# A nanobody interface with amicyanin

The starting design is a nanobody modelled against amicyanin from Rhodospirillales bacterium TMPK1, gripping it with framework residues and all three complementarity-determining regions (CDRs).

Target sequence: MNVKRRTLLLAGAALVAGAATSKAADDTSGDKQVVVIDNHAYLPPDLEVKVGTVVQWVNQDGDEHDVTENKKAFRSPILDKGEEWKRLFDQPGTVEYYCSLHPHMIGKIRVV

Starting nanobody: QVKLQESGGGLVQPGGSLRLSCASSVPLFSFNSVGWYRQAPGKQRELVAGIDTKSETNYADSVKGRFTISRDDAKNTVFLQMNSLTTEDTAVYYCNAVNVRRGRLLEYWGQGTQVTVSS

Predicted starting complex, target first:
């Protein structure tokens, strides 16, 4: 049934063994933002980011979820617990998304 | 083979109502969610409403308060009640259903039903 993997390549400290000790602290100026998926919700459900921000979704819920834009401009893979997915937001505007599996789960990215 | 068949589209005056139906060849609870999309001329297909196995719903902002999605599991049918229609609701409406098999999203579409709101 299940081809499951816990992919922590981008969220885990094992991204680059040397990089774990040489943190990119100068990139903390809003280059990366995290949305946690838990309890059938995107947290935060409404996120403002600057143009050029990478947003990372991390599923910490026991159920499978995805990230699907309302007009299907993008759709993540199905994320099992511990899996993550990233997307660059380089166009200003409002992006509305939801979970294909649980349509009541709604999120918004406001790119400024 | 999963088949979704829409019905109930047609021509209606502004302010009027229509009810769309989507009949499924398989039980609705075999899907994680079912819903409706629409595509207006020259536009991308967009979410209108969705409903899951617990009857939890989502609506596009443009239709909130006017449209209601519901499901009848005994009839394997999903409905979209559309009230207070405007010309901006003119579109082909598509039934959509999704489930997950082996961690992969499977998505099913009907053929669509035309809704035209015109004086």
């Amino acid at each position: 049934m299940n081809v499951k993997r816990r992919t922590l390549l981008l969220a885990g400290a094992a991204l680059v063994a040397g990089a774990a000790t040489s943190k990119a602290a100068d990139d903390t100026s809003g280059d990366k933002q995290v949305v946690v998926i838990d309890n059938h919700a995107y947290l935060p459900p409404d996120l403002e980011v600057k143009v050029g921000t990478v947003v990372q979704w991390v599923n910490q819920d026991g159920d499978e979820h995805d990230v699907t834009e309302n007009k299907k401009a993008f759709r993540s893979p199905i994320l099992d617990k511990g899996e993550e997915w990233k997307r660059l937001f380089d166009q200003p505007g409002t992006v509305e998304y939801y979970c294909s599996l649980h349509p009541h789960m709604i999120g918004k990215i406001r790119v400024v | 083979q999963v088949k979704l068949q829409e019905s109930g589209g047609g021509l209606v005056q502004p302010g009027g109502s229509l009810r769309l139906s989507c009949a499924s060849s398989v039980p609705l609870f075999s899907f994680n969610s079912v819903g409706w999309y629409r595509q207006a001329p020259g536009k991308q297909r967009e979410l209108v409403a969705g409903i899951d196995t617990k009857s939890e719903t989502n609506y596009a902002d443009s239709v909130k308060g006017r449209f209601t999605i519901s499901r009848d599991d005994a009839k394997n049918t999903v409905f979209l009640q559309m009230n207070s229609l405007t010309t901006e609701d003119t579109a082909v409406y598509y039934c959509n259903a999704v489930n997950v098999r082996r961690g992969r999203l499977l998505e099913y579409w009907g053929q669509g039903t035309q809704v035209t709101v015109s004086s």

Numbering is sequential along each chain and follows no antibody scheme. Every structure here is computed, and each verdict on binding derives from those structures, not from measurement.

The target's loop from Ser100 to His104 meets CDR1 and CDR2 of the binder, while its Lys72, Arg75 and Ile78 meet CDR3. In the binder's framework, Tyr37 hydrogen-bonds to target Tyr98, and Leu47 pairs backbone to backbone with target Asn70. Each trial compares a mutation with the baseline, the best design so far, which changes only when a variant surpasses it.

## CDR2 against the target's Pro103 and His104

Trial 1 examines binding with phenylalanine in place of Asn58, and the predicted result is a loss relative to the baseline. The asparagine hydrogen-bonds to the backbone of target Pro103 and lies against Pro103 and Ile106. Phenylalanine keeps only the nonpolar contacts, and the bond between binder Asp52 and target His104 also disappears. The ring may be awkward to accommodate here.

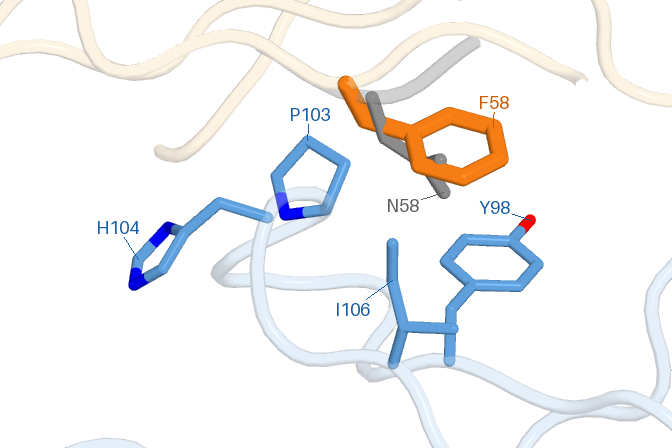
Phenylalanine in place of Asn58 near target Tyr98, Pro103, His104 and Ile106, with the old side chain gray, the new one orange and target residues blue. Dashes in these pictures mark polar contacts in a single prediction; the text goes by what most predictions agree on, which may be fewer bonds.

In trial 2, histidine in place of Glu56 is predicted to be about neutral for affinity. Glutamate both rests against target His104 and hydrogen-bonds to it. Histidine retains the contact without the bond, and binder Asp52 loses its bond as well, so neither seems essential. The baseline keeps glutamate.

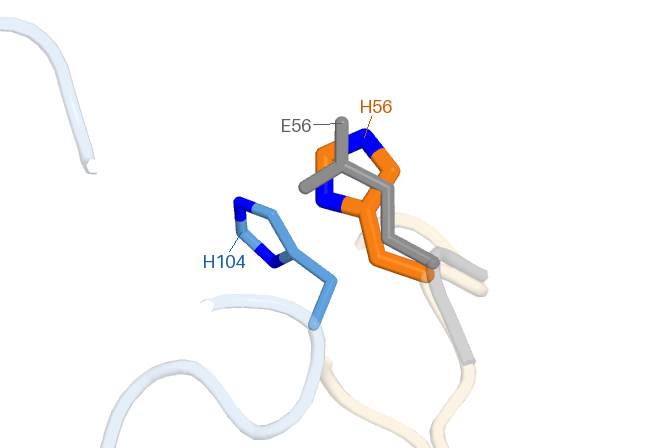
Histidine in place of Glu56, beside target His104.

Should the binder carry threonine in place of Glu56, as in trial 3, its affinity is expected to fall. Threonine also touches target His104 without bonding to it. Since histidine gives up the same bond at no evident cost, the likelier problem is that a short, branched side chain covers the target's ring less well.

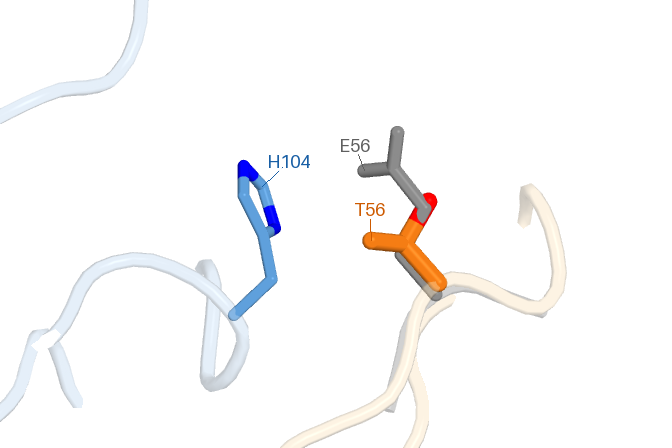
Threonine in place of Glu56, beside target His104.

Per the model, isoleucine in place of Asn58 probably lowers affinity sharply in trial 4. The complex can no longer be placed with confidence, leaving no new contacts to read. Isoleucine fares worse than the larger phenylalanine, suggesting that shape near the backbone matters beyond overall size.

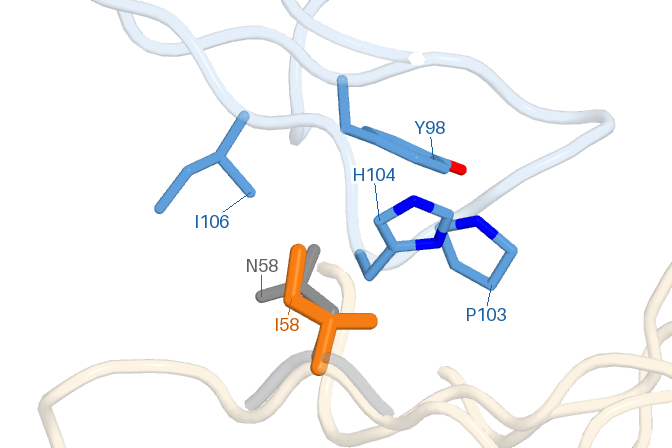
Isoleucine in place of Asn58, with target Tyr98, Pro103, His104 and Ile106.

## Positions across the three CDRs

With lysine in place of Arg102 in trial 5, predicted binding appears unaffected. Neither side chain at this CDR3 position holds a lasting contact with the target, and the exchange preserves the positive charge. Arginine stays.

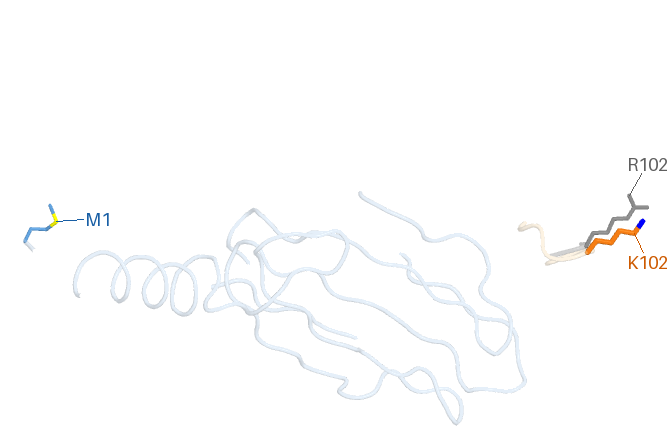
Lysine in place of Arg102, with target Met1.

The likely effect of tyrosine in place of Ser33, in trial 6, is much weaker modelled binding. This CDR1 serine hydrogen-bonds to the backbone of target Ser100 and sits against Pro103, whereas the variant has no reliable docked arrangement. A small hydroxyl side chain can approach a backbone closely, and tyrosine's ring probably cannot fit the same space.

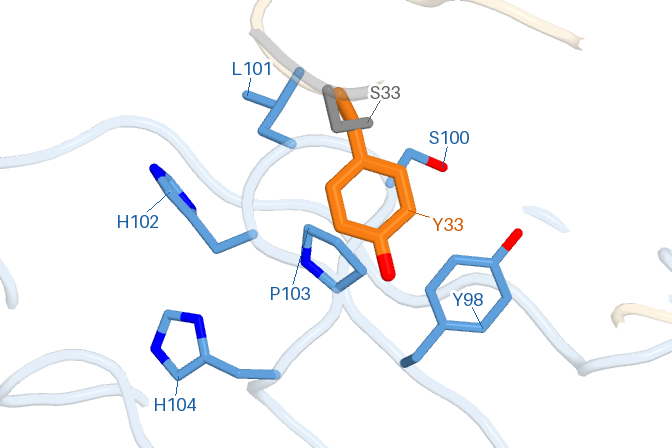
Tyrosine in place of Ser33, laid onto the earlier design's pose, with target Tyr98 and Ser100 through His104.

Trial 7 tests tyrosine in place of Thr57, and the computed result is a gain over the baseline. Both residues only graze target His104, and binder Asp52 loses its hydrogen bond to that histidine, so the contacts do not explain the improvement. Tyr57 is carried forward.

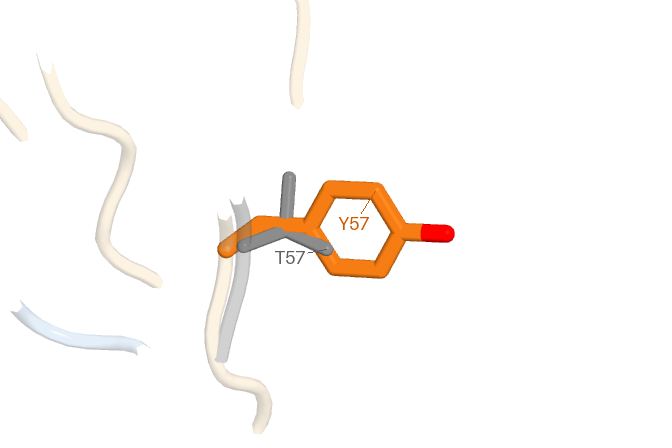
Tyrosine in place of Thr57, with no target residue near enough to draw.

In trial 8, phenylalanine in place of Ile51 greatly reduces predicted affinity. The isoleucine has only marginal contact with target Pro103, yet the variant yields no dependable complex. This position usually faces into a nanobody's core, so the ring may disturb the support for CDR2.

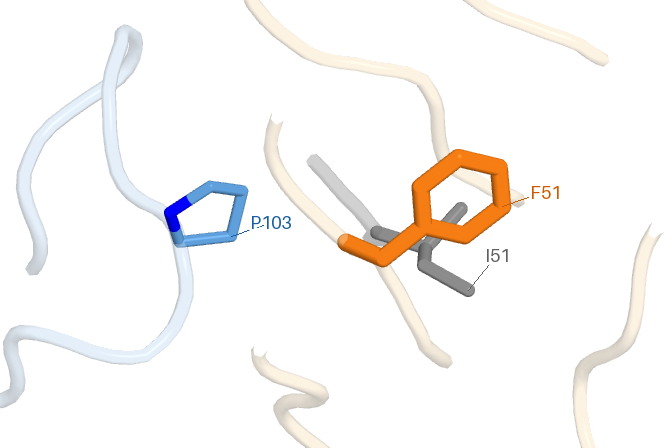
Phenylalanine in place of Ile51, near target Pro103.

If the binder carries isoleucine in place of Val100, as in trial 9, its affinity is expected to drop. This CDR3 valine nestles against target Ile78 and Leu101. Isoleucine keeps those partners and also reaches target Glu64. Bringing extra hydrocarbon up to a carboxylate may be unfavorable, or the site may already be full.

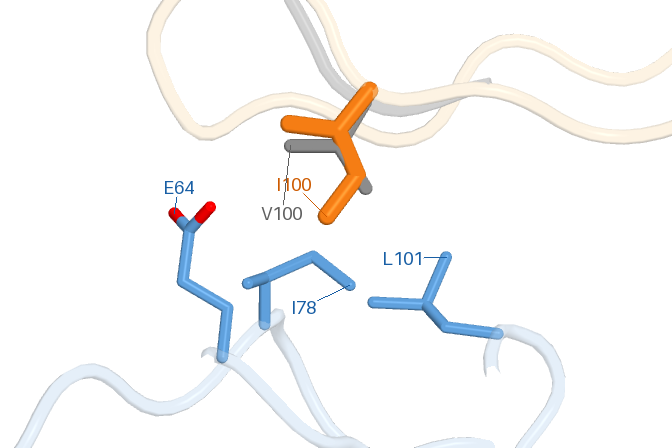
Isoleucine in place of Val100, with target Glu64, Ile78 and Leu101.

## Positions 57 and 58 of CDR2

According to the model, glycine in place of Asn58 probably boosts affinity greatly in trial 10. Asparagine's bond to the backbone of target Pro103 and its contact with Ile106 give way to a light brush with Pro103 and His104. Removing the side chain may let the surfaces settle together, or permit a backbone shape that other residues resist. Gly58 joins Tyr57 in the baseline.

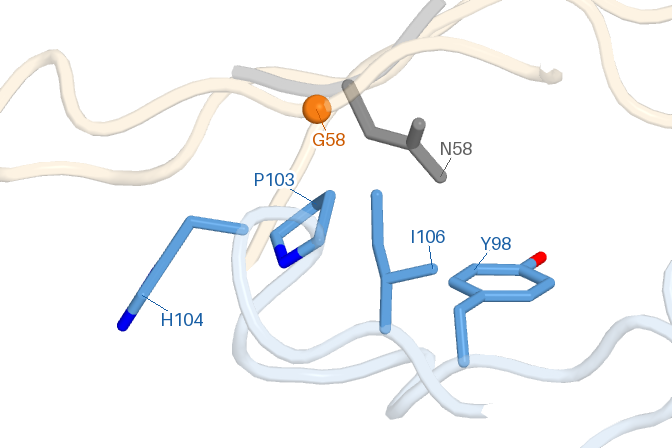
Glycine in place of Asn58, with target Tyr98, Pro103, His104 and Ile106.

In the presence of leucine in place of Gly58, in trial 11, predicted binding appears greatly diminished. Where glycine hardly meets the target, leucine presses against its Tyr98, Pro103 and Ile106, and binder Asp52 gains contact with Pro103. More contact need not mean a better fit, and leucine may be acting as a wedge.

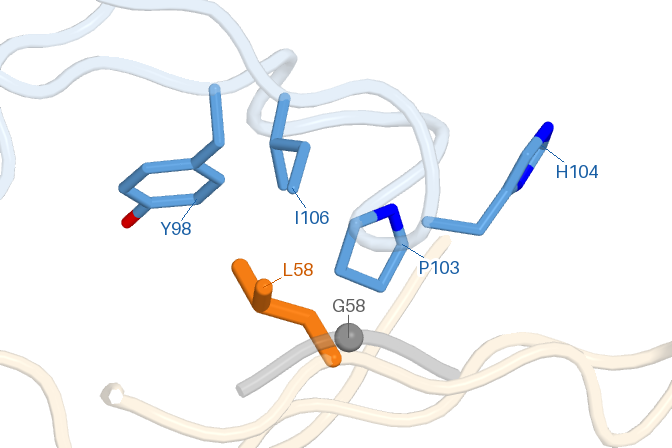
Leucine in place of Gly58, with target Tyr98, Pro103, His104 and Ile106.

In trial 12, the likely effect of alanine in place of Tyr57 is that modelled binding gets stronger. Tyrosine by now skims target Pro103 and His104, and alanine skims only His104. The aromatic ring is evidently unnecessary, though these faint contacts do not reveal why alanine is preferred. The baseline now holds Ala57 and Gly58.

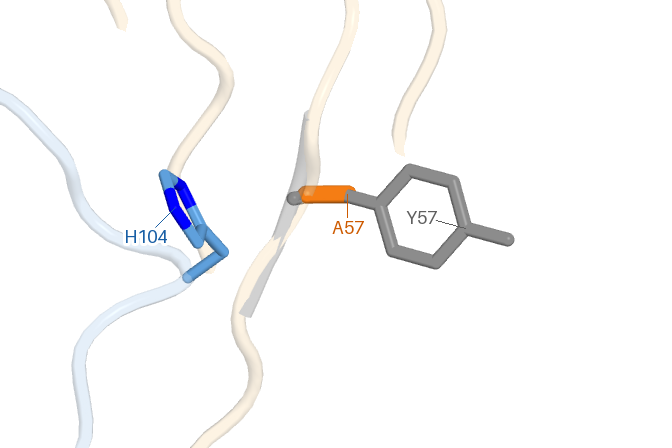
Alanine in place of Tyr57, near target His104.

## CDR3 and CDR1 beside charged target residues

Trial 13 examines lysine in place of Glu107, and the prediction is a large loss relative to the baseline. The CDR3 glutamate forms salt bridges with target Lys72 and Arg75, while the variant finds no trustworthy position on the target. Reversing the charge presumably turns attraction to this basic patch into repulsion.

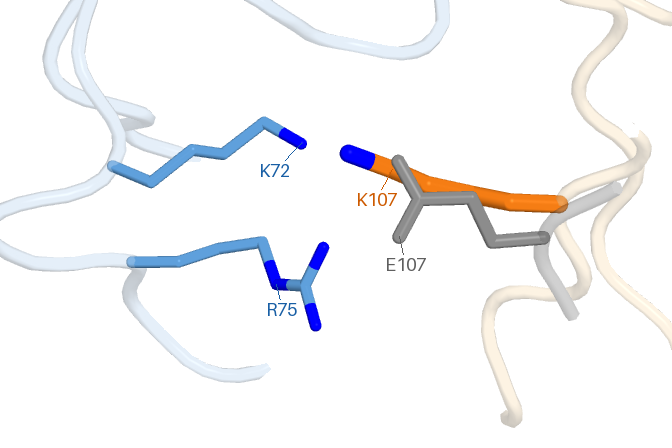
Lysine in place of Glu107, with target Lys72 and Arg75.

Arginine in place of Asn32, in trial 14, is roughly neutral for computed affinity. It preserves this CDR1 position's contact with target Leu101 and adds a salt bridge to Glu64. The cost of shedding water and restraining a flexible side chain may offset the attraction. Asparagine is retained.

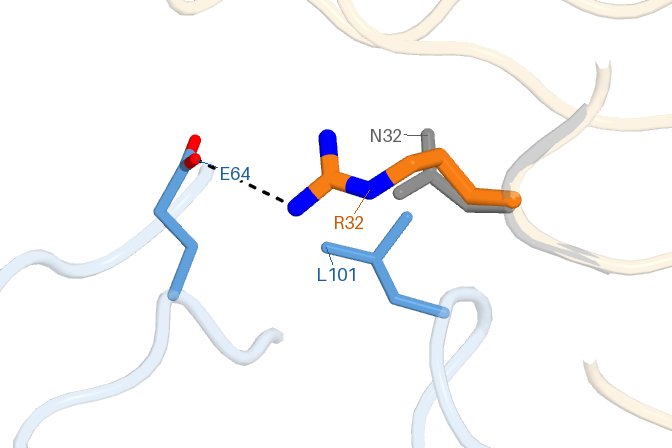
Arginine in place of Asn32, with target Glu64 and Leu101.

## Positions 58 and 98 along the target's Ser100–His104 loop

Should the binder have alanine in place of Gly58, as in trial 15, its predicted affinity falls steeply. Glycine's glancing contact becomes firmer contact with target His104 and Ile106, while binder Asp61 draws away from target Glu96. That a single methyl group costs so much points to a very close fit or a need for glycine's backbone freedom.

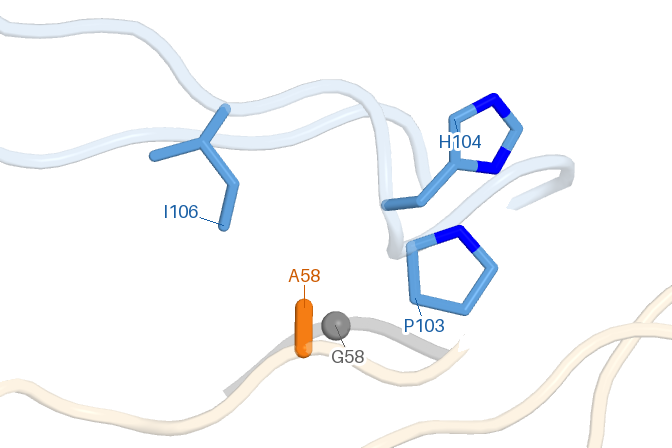
Alanine in place of Gly58, with target Pro103, His104 and Ile106.

Per the model, valine in place of Gly58 probably lowers affinity severely in trial 16. No credible arrangement of the complex emerges. Valine branches next to the backbone, as isoleucine does, and plausibly both crowds the target near Pro103 and restricts the binder's chain.

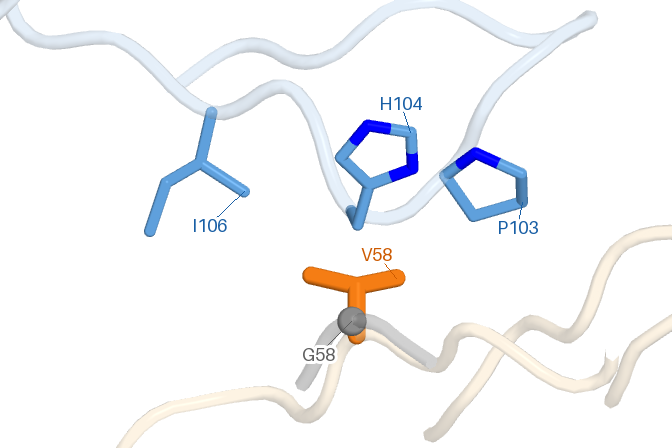
Valine in place of Gly58, with target Pro103, His104 and Ile106.

With leucine in place of Gly58 in trial 17, now alongside Ala57, modelled binding appears much diminished. Leucine still gave a defined complex beside Tyr57, but here its placement is uncertain. A smaller neighbor apparently does not make position 58 more accommodating.

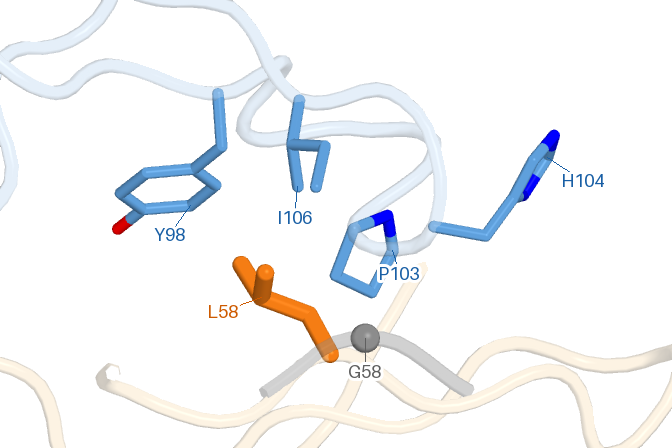
Leucine in place of Gly58, with target Tyr98, Pro103, His104 and Ile106.

The likely effect of leucine in place of Val98, in trial 18, is weaker predicted binding. This CDR3 valine rests against target Ser100. Leucine extends to Leu101 as well, but binder Leu105 loses contact with target Ile78, suggesting that the longer side chain displaces another part of CDR3.

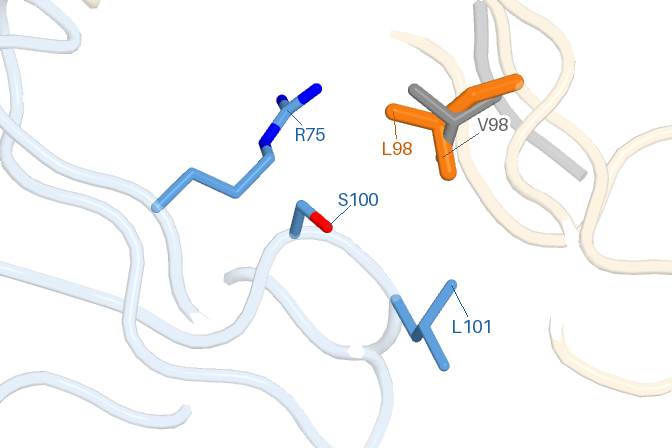
Leucine in place of Val98, with target Arg75, Ser100 and Leu101.

## The whole interface

The best design comes from trial 12 and differs from the start by alanine in place of Thr57 and glycine in place of Asn58. It is predicted to bind far better than the starting nanobody, with a confidently modelled interface.

Final nanobody: QVKLQESGGGLVQPGGSLRLSCASSVPLFSFNSVGWYRQAPGKQRELVAGIDTKSEAGYADSVKGRFTISRDDAKNTVFLQMNSLTTEDTAVYYCNAVNVRRGRLLEYWGQGTQVTVSS

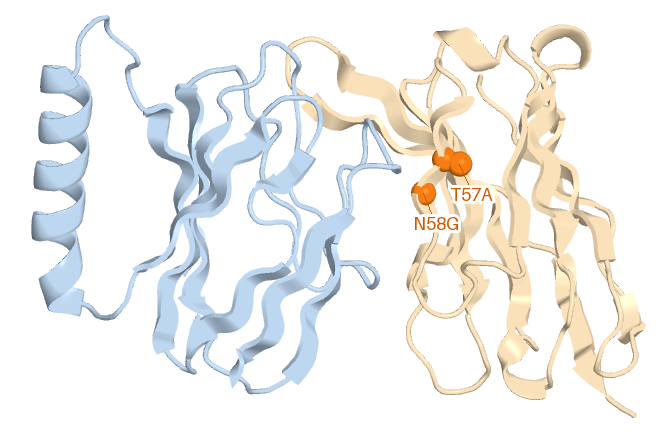
The whole final complex, with the target pale blue, the binder pale orange and the side chains that differ from the start as orange spheres.

The predictions favor a binder that leaves room for the target's Ser100–His104 loop. That means glycine at binder position 58, even at the price of a hydrogen bond, and a small residue such as Ser33 bonding to the loop's backbone. Alanine is the best of the residues tried at 57, while 56 suits glutamate or histidine lying against target His104. In CDR3, the predictions favor an acid at 107 facing target Lys72 and Arg75, and compact valines at 98 and 100, with Leu105 alongside against target Arg75 and Ile78.

The framework adds contacts that no trial mutates: Tyr37 with target Lys72 and Tyr98, Glu46 with target Lys71, Leu47 with target Asn70 and Tyr98, and Asp61 in a salt bridge with target Lys108, despite lying close to the like-charged Glu96.

Binder positions 32 and 102 tolerate the changes tried, without benefit. The models argue against any tested side chain at 58, aromatic bulk at 33 or 51, threonine at 56, larger aliphatic residues at 98 or 100, and a positive charge at 107.